Q: The target is a bacterial transcriptional regulator: MSSTLEYIEFICNQIDEEWHPSYRKMFGDYFVYIRNKPIILVCDDVAYVKKLPCIASLMKDAESDIPFQGANEWYILDIEDRALVDEVVSALEKVSTVPLKRKRKKTP

The starting binder is a nanobody, numbered sequentially along its chain: EVQLVESGGGVVQPGGSLRLSCAASGSIASFNELYWYRQAAGIERELIATILALDIIMYVDSVKGRFTISRDNSENTMYLQMNSLRAEDTGLYYCAAERVIRRLILHYWGQGTLVTVSS

A: Every structure and outcome here is a model's prediction, not an experimental finding.

Q: Would T50V with L54S leave the nanobody binding any differently from the incumbent, our starting design?

A: No, predicted binding is essentially the same, so the incumbent stays. In CDR2, V50 rests against target F27 as threonine does. S54 keeps the backbone hydrogen bond to target K50 but gives up leucine's packing against target L52, V95 and S96. The pose shifts, bringing binder M58 onto target F31 and taking binder I105 off target N36, so gains may offset losses.

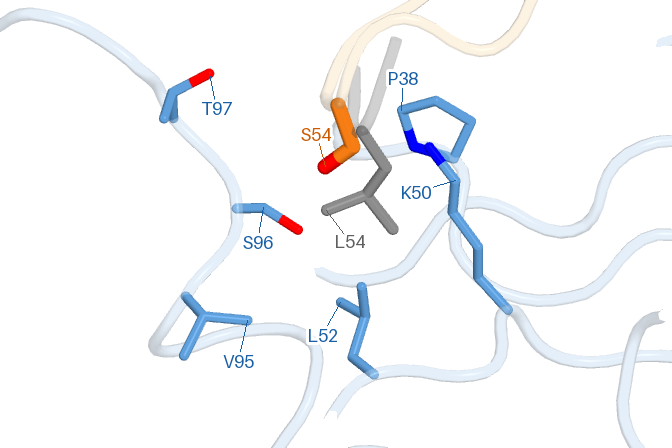
L54S is shown near target K50, L52, V95 and S96, with the old side chain gray, the new one orange and target residues blue. These views use one predicted model apiece and draw its polar contacts as dashes; only those that persist from model to model count as bonds in the text.

Q: Would you keep an E98R design or drop it?

A: Keep it as the new incumbent; predicted binding improves. This CDR3 edit trades a salt bridge with target R24 for a positive charge beside that arginine, normally a poor exchange. Binder M58 gains contact with target F31, which may help, but the local charges don't explain the result.

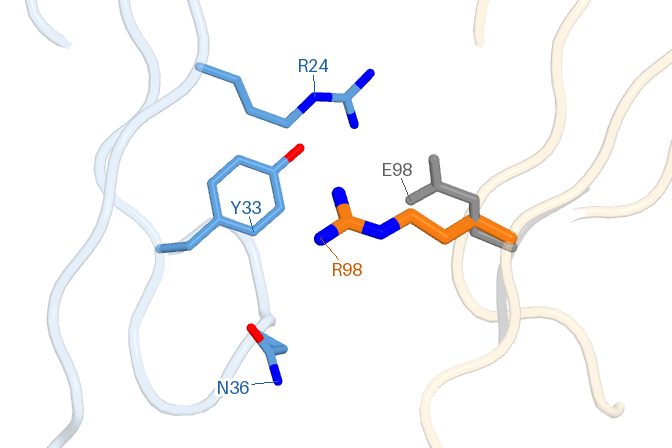
E98R is shown with target R24, Y33 and N36.

Q: Would you expect Y35R with R98Q to help the binder engage the target?

A: No, the pair should hinder engagement. In CDR1, Y35 hydrogen-bonds to target R24, and arginine replaces that bond with a nearby like charge. Q98 only grazes target R24 and N36. The lost bond is a plausible cause, though the edits aren't separated.

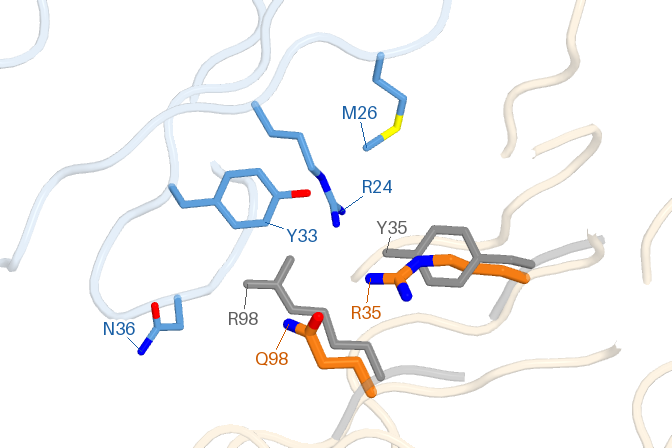
Y35R and R98Q appear with target R24, M26, Y33 and N36.

Q: Is a design with Y59V and R98Q an improvement over the incumbent?

A: No, it's a predicted step backward. CDR2 position 59 hardly reaches target F27 with either side chain, and Q98 only brushes target R24. Binder K64 even gains a hydrogen bond to the backbone of target Q69, so the contacts offer no clear explanation.

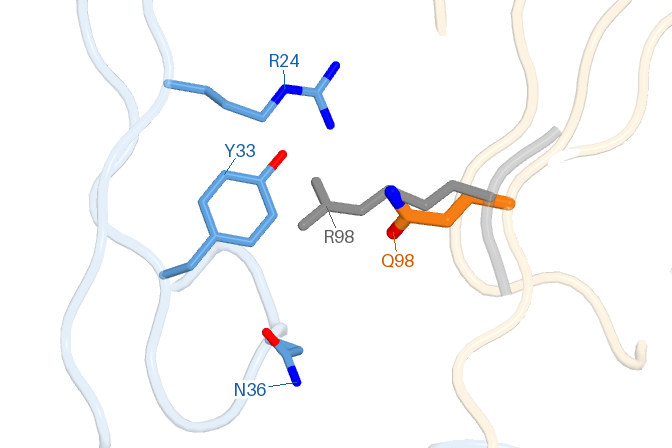
R98Q is drawn beside target R24, Y33 and N36.

Q: Would N32I with L54V make the nanobody bind any differently?

A: Yes, more weakly, by prediction. CDR1 position 32 exchanges faint contact with target S96 and V98 for faint contact with target N36. V54 loses both the packing against target L52 and V95 and the backbone hydrogen bond to target K50. The earlier serine keeps that bond, which suggests it may matter more than the packing.

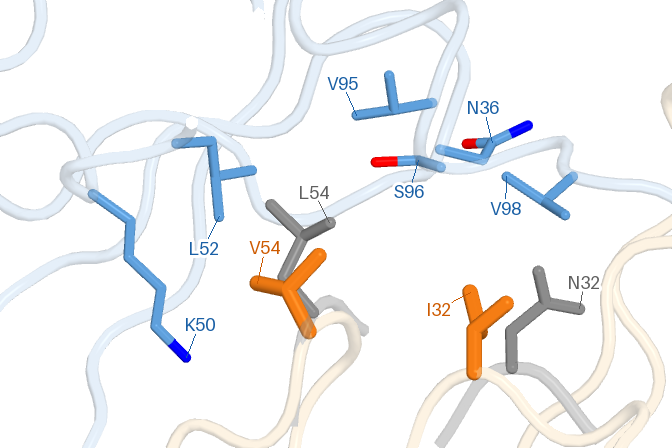
N32I and L54V appear among target N36, K50, L52, V95 and V98.

Q: Would you keep or drop a design combining E33W, I56W, M58E and R98Y?

A: Drop it; predicted binding suffers badly, and no reliable pose emerges. In the incumbent, E33 of CDR1 forms a salt bridge with target R24 and a hydrogen bond with target Y33. In CDR2, I56 and M58 together cover target F27, F31, F68 and W74. Removing those polar links while pushing bulk and charge into an aromatic patch is probably costly, but no single edit can be blamed.

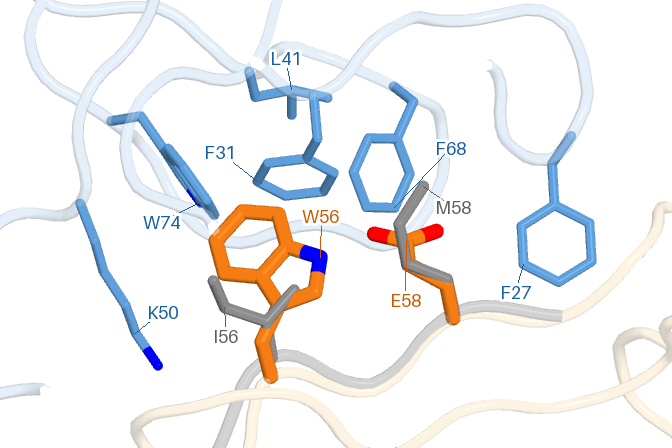
I56W and M58E are laid onto the earlier pose near target F27, F31, F68 and W74.

Q: Would you expect Y59D with R98E to help?

A: No, they should hinder binding. E98 restores the salt bridge to target R24, while D59, like tyrosine, scarcely meets target F27. The contacts don't explain the decline, but it agrees with the single E98R edit: predictions prefer arginine here, however attractive the charge pair looks.

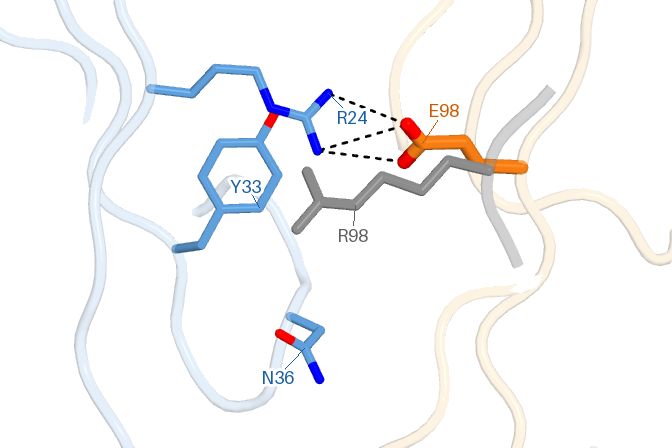
R98E is shown with target R24, Y33 and N36.

Q: Does A53S with R98M improve on the incumbent?

A: Yes, it's a predicted improvement, and both edits carry forward. In CDR2, S53 sits against target P38 as alanine does. M98 makes no lasting contact but removes the positive charge near target R24, and binder L54 picks up target S96. Relief of repulsion may contribute, though the designs with neutral Q98 suggest it is no guarantee.

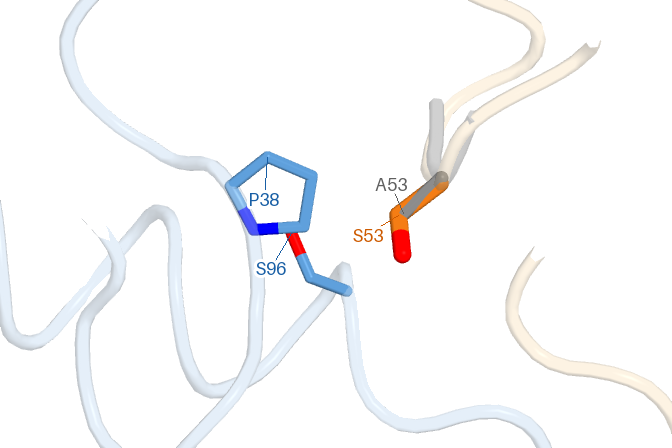
A53S is drawn beside target P38 and S96.

Q: Would E33D, M58A, I101T and H107D together change binding?

A: Yes, it is predicted to be far weaker, with no dependable pose. Aspartate may be too short to keep E33's links to target R24 and Y33, and alanine lacks M58's reach across target F27, F31 and F68. I101 and H107 in CDR3 have no stable target contacts to lose, making them less likely causes.

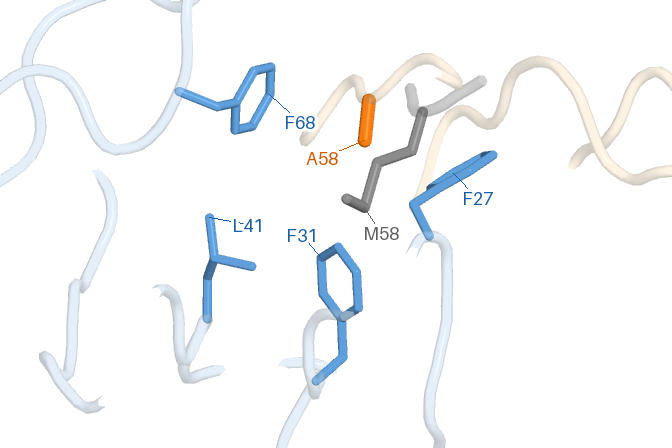
M58A appears with target F27, F31, L41 and F68.

Q: Would you keep a design with A29M and L52V?

A: Drop it; modelled binding suffers. M29 in CDR1 turns a glancing contact with target P99 into packing, and V52 in CDR2 still meets target M26, F31 and P38. But the pose moves. Binder S53 gains hydrogen bonds to target P38 and K50, while binder T50 leaves target F27 and binder L54 loses target K50 and L52. The shorter valine may seat the loop less favorably.

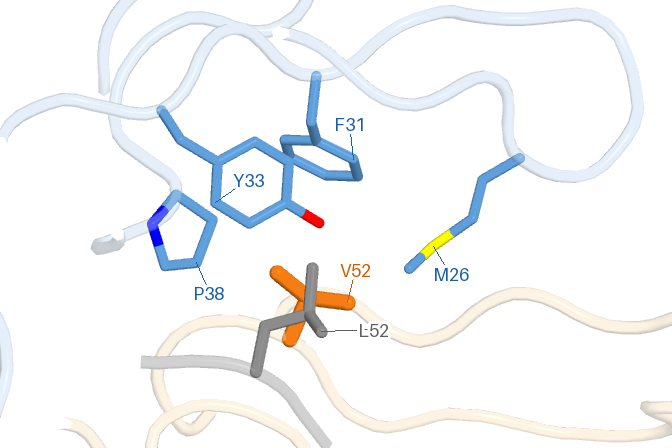
L52V is shown among target M26, F31, Y33 and P38.

Q: Should S27F with N32W help the binder engage?

A: No, these CDR1 edits are expected to hinder it. Position 27 has no persistent target contact before or after. N32 leans on target V98, and tryptophan adds target N36 and K37. The wider contact doesn't account for the poorer result.

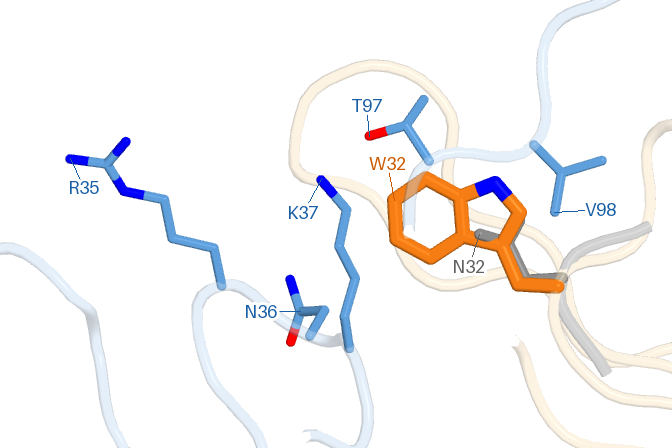
N32W is drawn with target N36, K37 and V98.

Q: Is the combination of S27N, L52I, S53G and I105L an improvement?

A: No, it's a large predicted step backward, and the binder can't be placed with confidence. The incumbent's L52 and S53 both meet target P38, its I105 meets target N36, and its S27 has no steady partner. Isoleucine branches closer to the backbone and glycine adds flexibility, which might unsettle CDR2, but the cause stays uncertain.

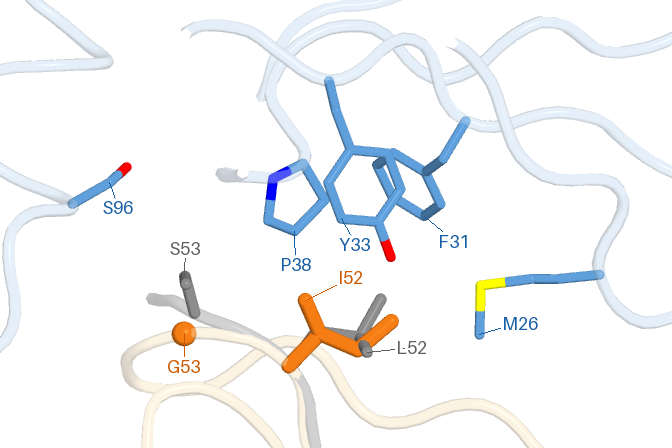
L52I and S53G are laid onto the earlier pose near target M26, F31 and P38.

Q: Would L54M alone make any difference to binding?

A: Yes, computed binding is weaker. Methionine keeps the backbone hydrogen bond to target K50 and the contact with target L52, but loses target V95 and S96. That may matter in this setting, although the earlier design containing L54S sheds those contacts without a net penalty.

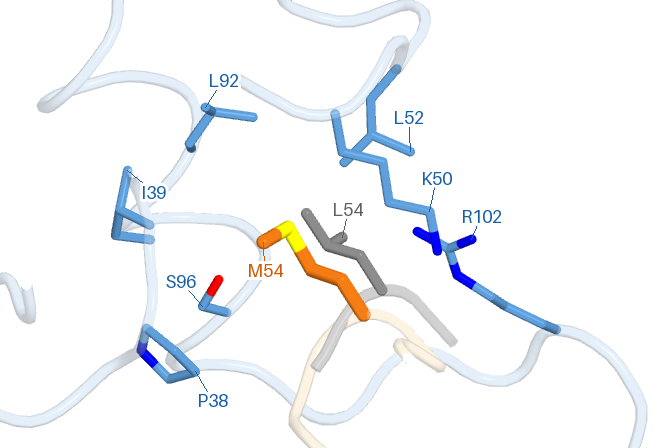
L54M appears near target K50, L52, L92 and S96.

Q: Would you keep or drop T50V with S53P?

A: Keep it; predicted binding improves, making this the incumbent. V50 holds on to target F27 but loses threonine's contact with target M26. P53 retains target P38 and adds target S96. Proline's ring may offer more nonpolar surface and stiffen CDR2, though valine could share the credit.

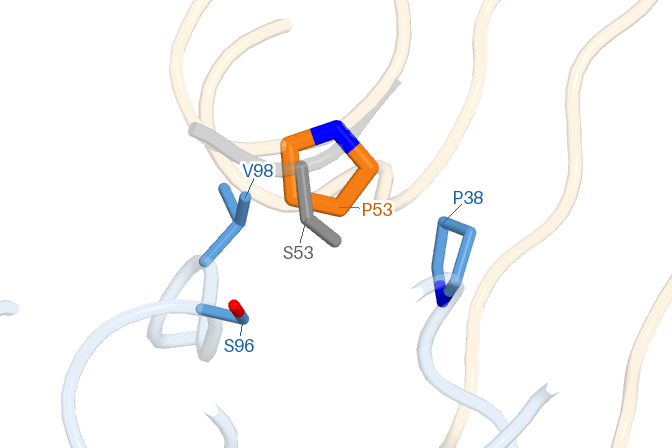
S53P is shown beside target P38, S96 and V98.

Q: Would you expect P53S with I101T to help?

A: No, they should hinder engagement. S53 keeps target P38 but lets go of target S96, and binder I56 loses target K50. Position 101 has no settled contact either way, so losing proline seems the likelier cause.

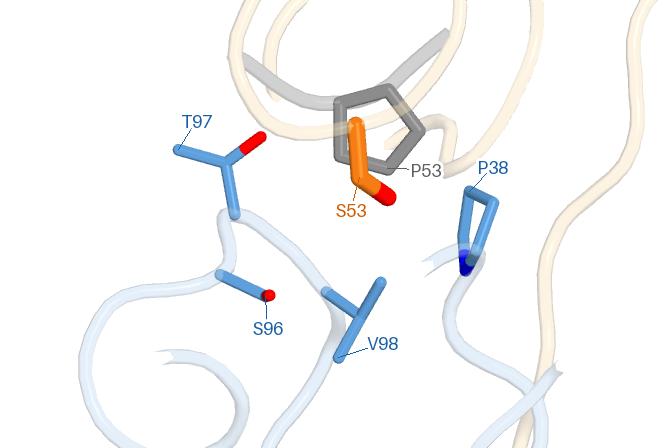
P53S is drawn with target P38, S96, T97 and V98.

Q: Is Y35M an improvement over the incumbent?

A: No, it's a predicted setback. Tyrosine both hydrogen-bonds to target R24 and lies against it, whereas methionine only skims it. As the sole edit, it suggests that the ring and its hydroxyl suit this arginine better than a flexible nonpolar chain.

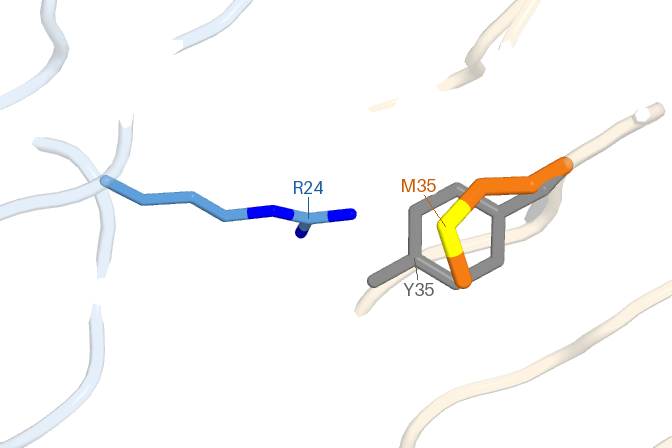
Y35M is shown beside target R24.

Q: Would Y35V with L52K leave binding any different?

A: Yes, far weaker in the prediction, with no trustworthy pose. Valine cannot supply Y35's hydrogen bond to target R24. Lysine brings a charge to where binder L52 nestles among nonpolar target M26, F31 and P38. Either could be damaging.

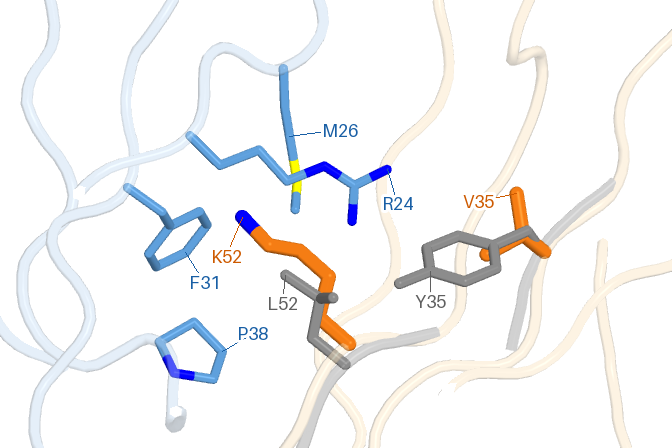
Y35V and L52K are laid onto the earlier pose near target R24, M26, F31 and P38.

Q: Would you keep a design with F31L, L54M, Y59F and M98R?

A: Keep it as the incumbent; computed binding improves. Binder positions 31 and 59 still only graze target V98 and F27, respectively. M54 loses target S96 but holds target K50, L52 and, this time, V95. Where M98 merely brushes target N36, R98 lies against target Y33, perhaps offsetting its closeness to target R24. Binder Y35 loses its packing against that arginine. L54M is unfavorable alone, so its companions may outweigh or alter its effect.

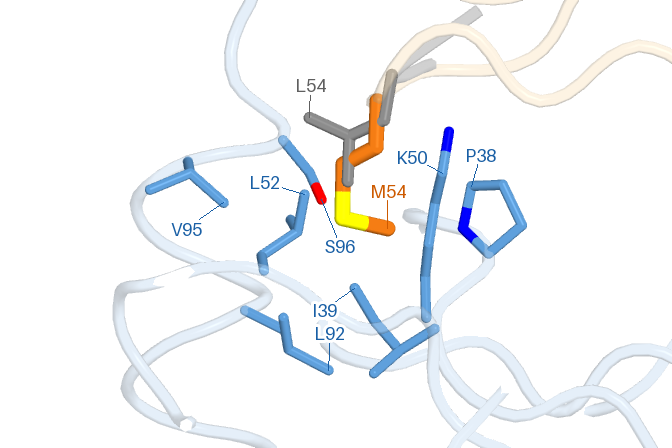
L54M appears with target K50, L52, V95 and S96.

Q: Would you expect L52W, D55Y, M58I and R98D to help engagement?

A: No, they should hinder it severely, and no convincing pose results. Tryptophan may crowd binder L52's site at target M26, F31 and P38, and isoleucine may fit the aromatic patch less well than M58. D55's backbone hydrogen bond to target K50 and R98's contact with target Y33 are also at risk. The effects can't be disentangled.

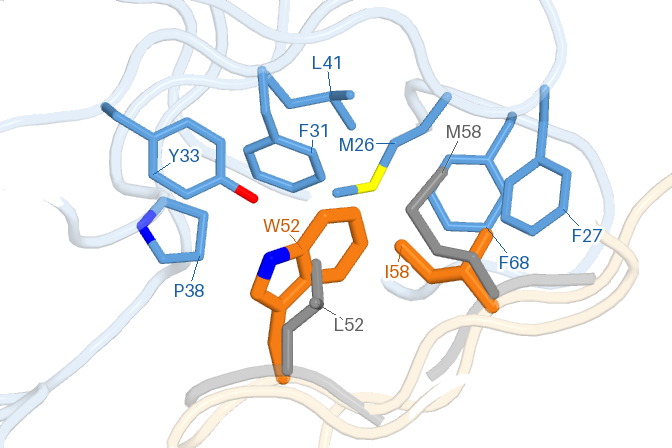
L52W and M58I are laid onto the earlier pose near target M26, F27, F31, P38 and F68.

Q: Which design ranks best overall?

A: The one differing from the start by F31L, T50V, A53P, L54M, Y59F and E98R. It has a confidently modelled interface and is predicted to bind far better than the start.

Its sequence is: EVQLVESGGGVVQPGGSLRLSCAASGSIASLNELYWYRQAAGIERELIAVILPMDIIMFVDSVKGRFTISRDNSENTMYLQMNSLRAEDTGLYYCAARRVIRRLILHYWGQGTLVTVSS

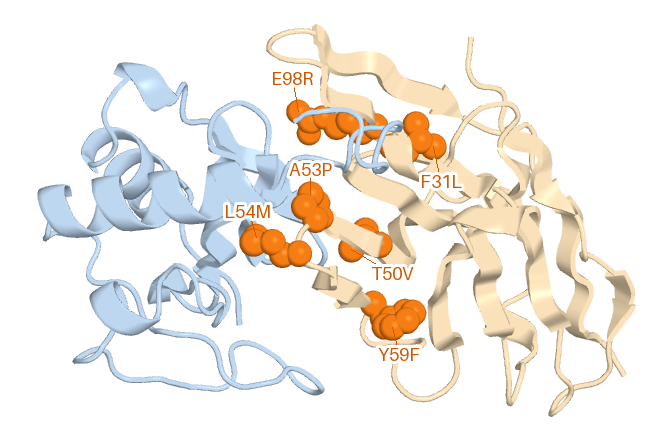
The whole final complex shows the target in pale blue, the binder in pale orange and side chains differing from the start as orange spheres.

Q: What does this target want from a binder?

A: The predictions favor a nonpolar CDR2 face with well-fitted side chains. Binder L52 meets target M26, F31 and P38, binder I56 meets target F31 and W74, and binder M58 spans target F27, F31 and F68. Binder V50 and framework L47 and V60 also gather around target F27. Proline appears to suit binder position 53, while positions 54 and 55 make backbone hydrogen bonds to target K50, with the preferred side chain at 54 depending on context.

On the polar side, they favor binder E33 and Y35, an acid and a hydrogen-bonding aromatic, facing target R24. At binder position 98, arginine outranks glutamate despite the lost salt bridge, and nearby V100 and I105 rest on target N36.

They disfavor replacing binder Y35, and every design altering binder E33, L52, I56 or M58 falls behind, though always with other edits present. Avoid adding charge to the nonpolar face or reshaping its central side chains, and don't assume that an extra contact means stronger predicted binding.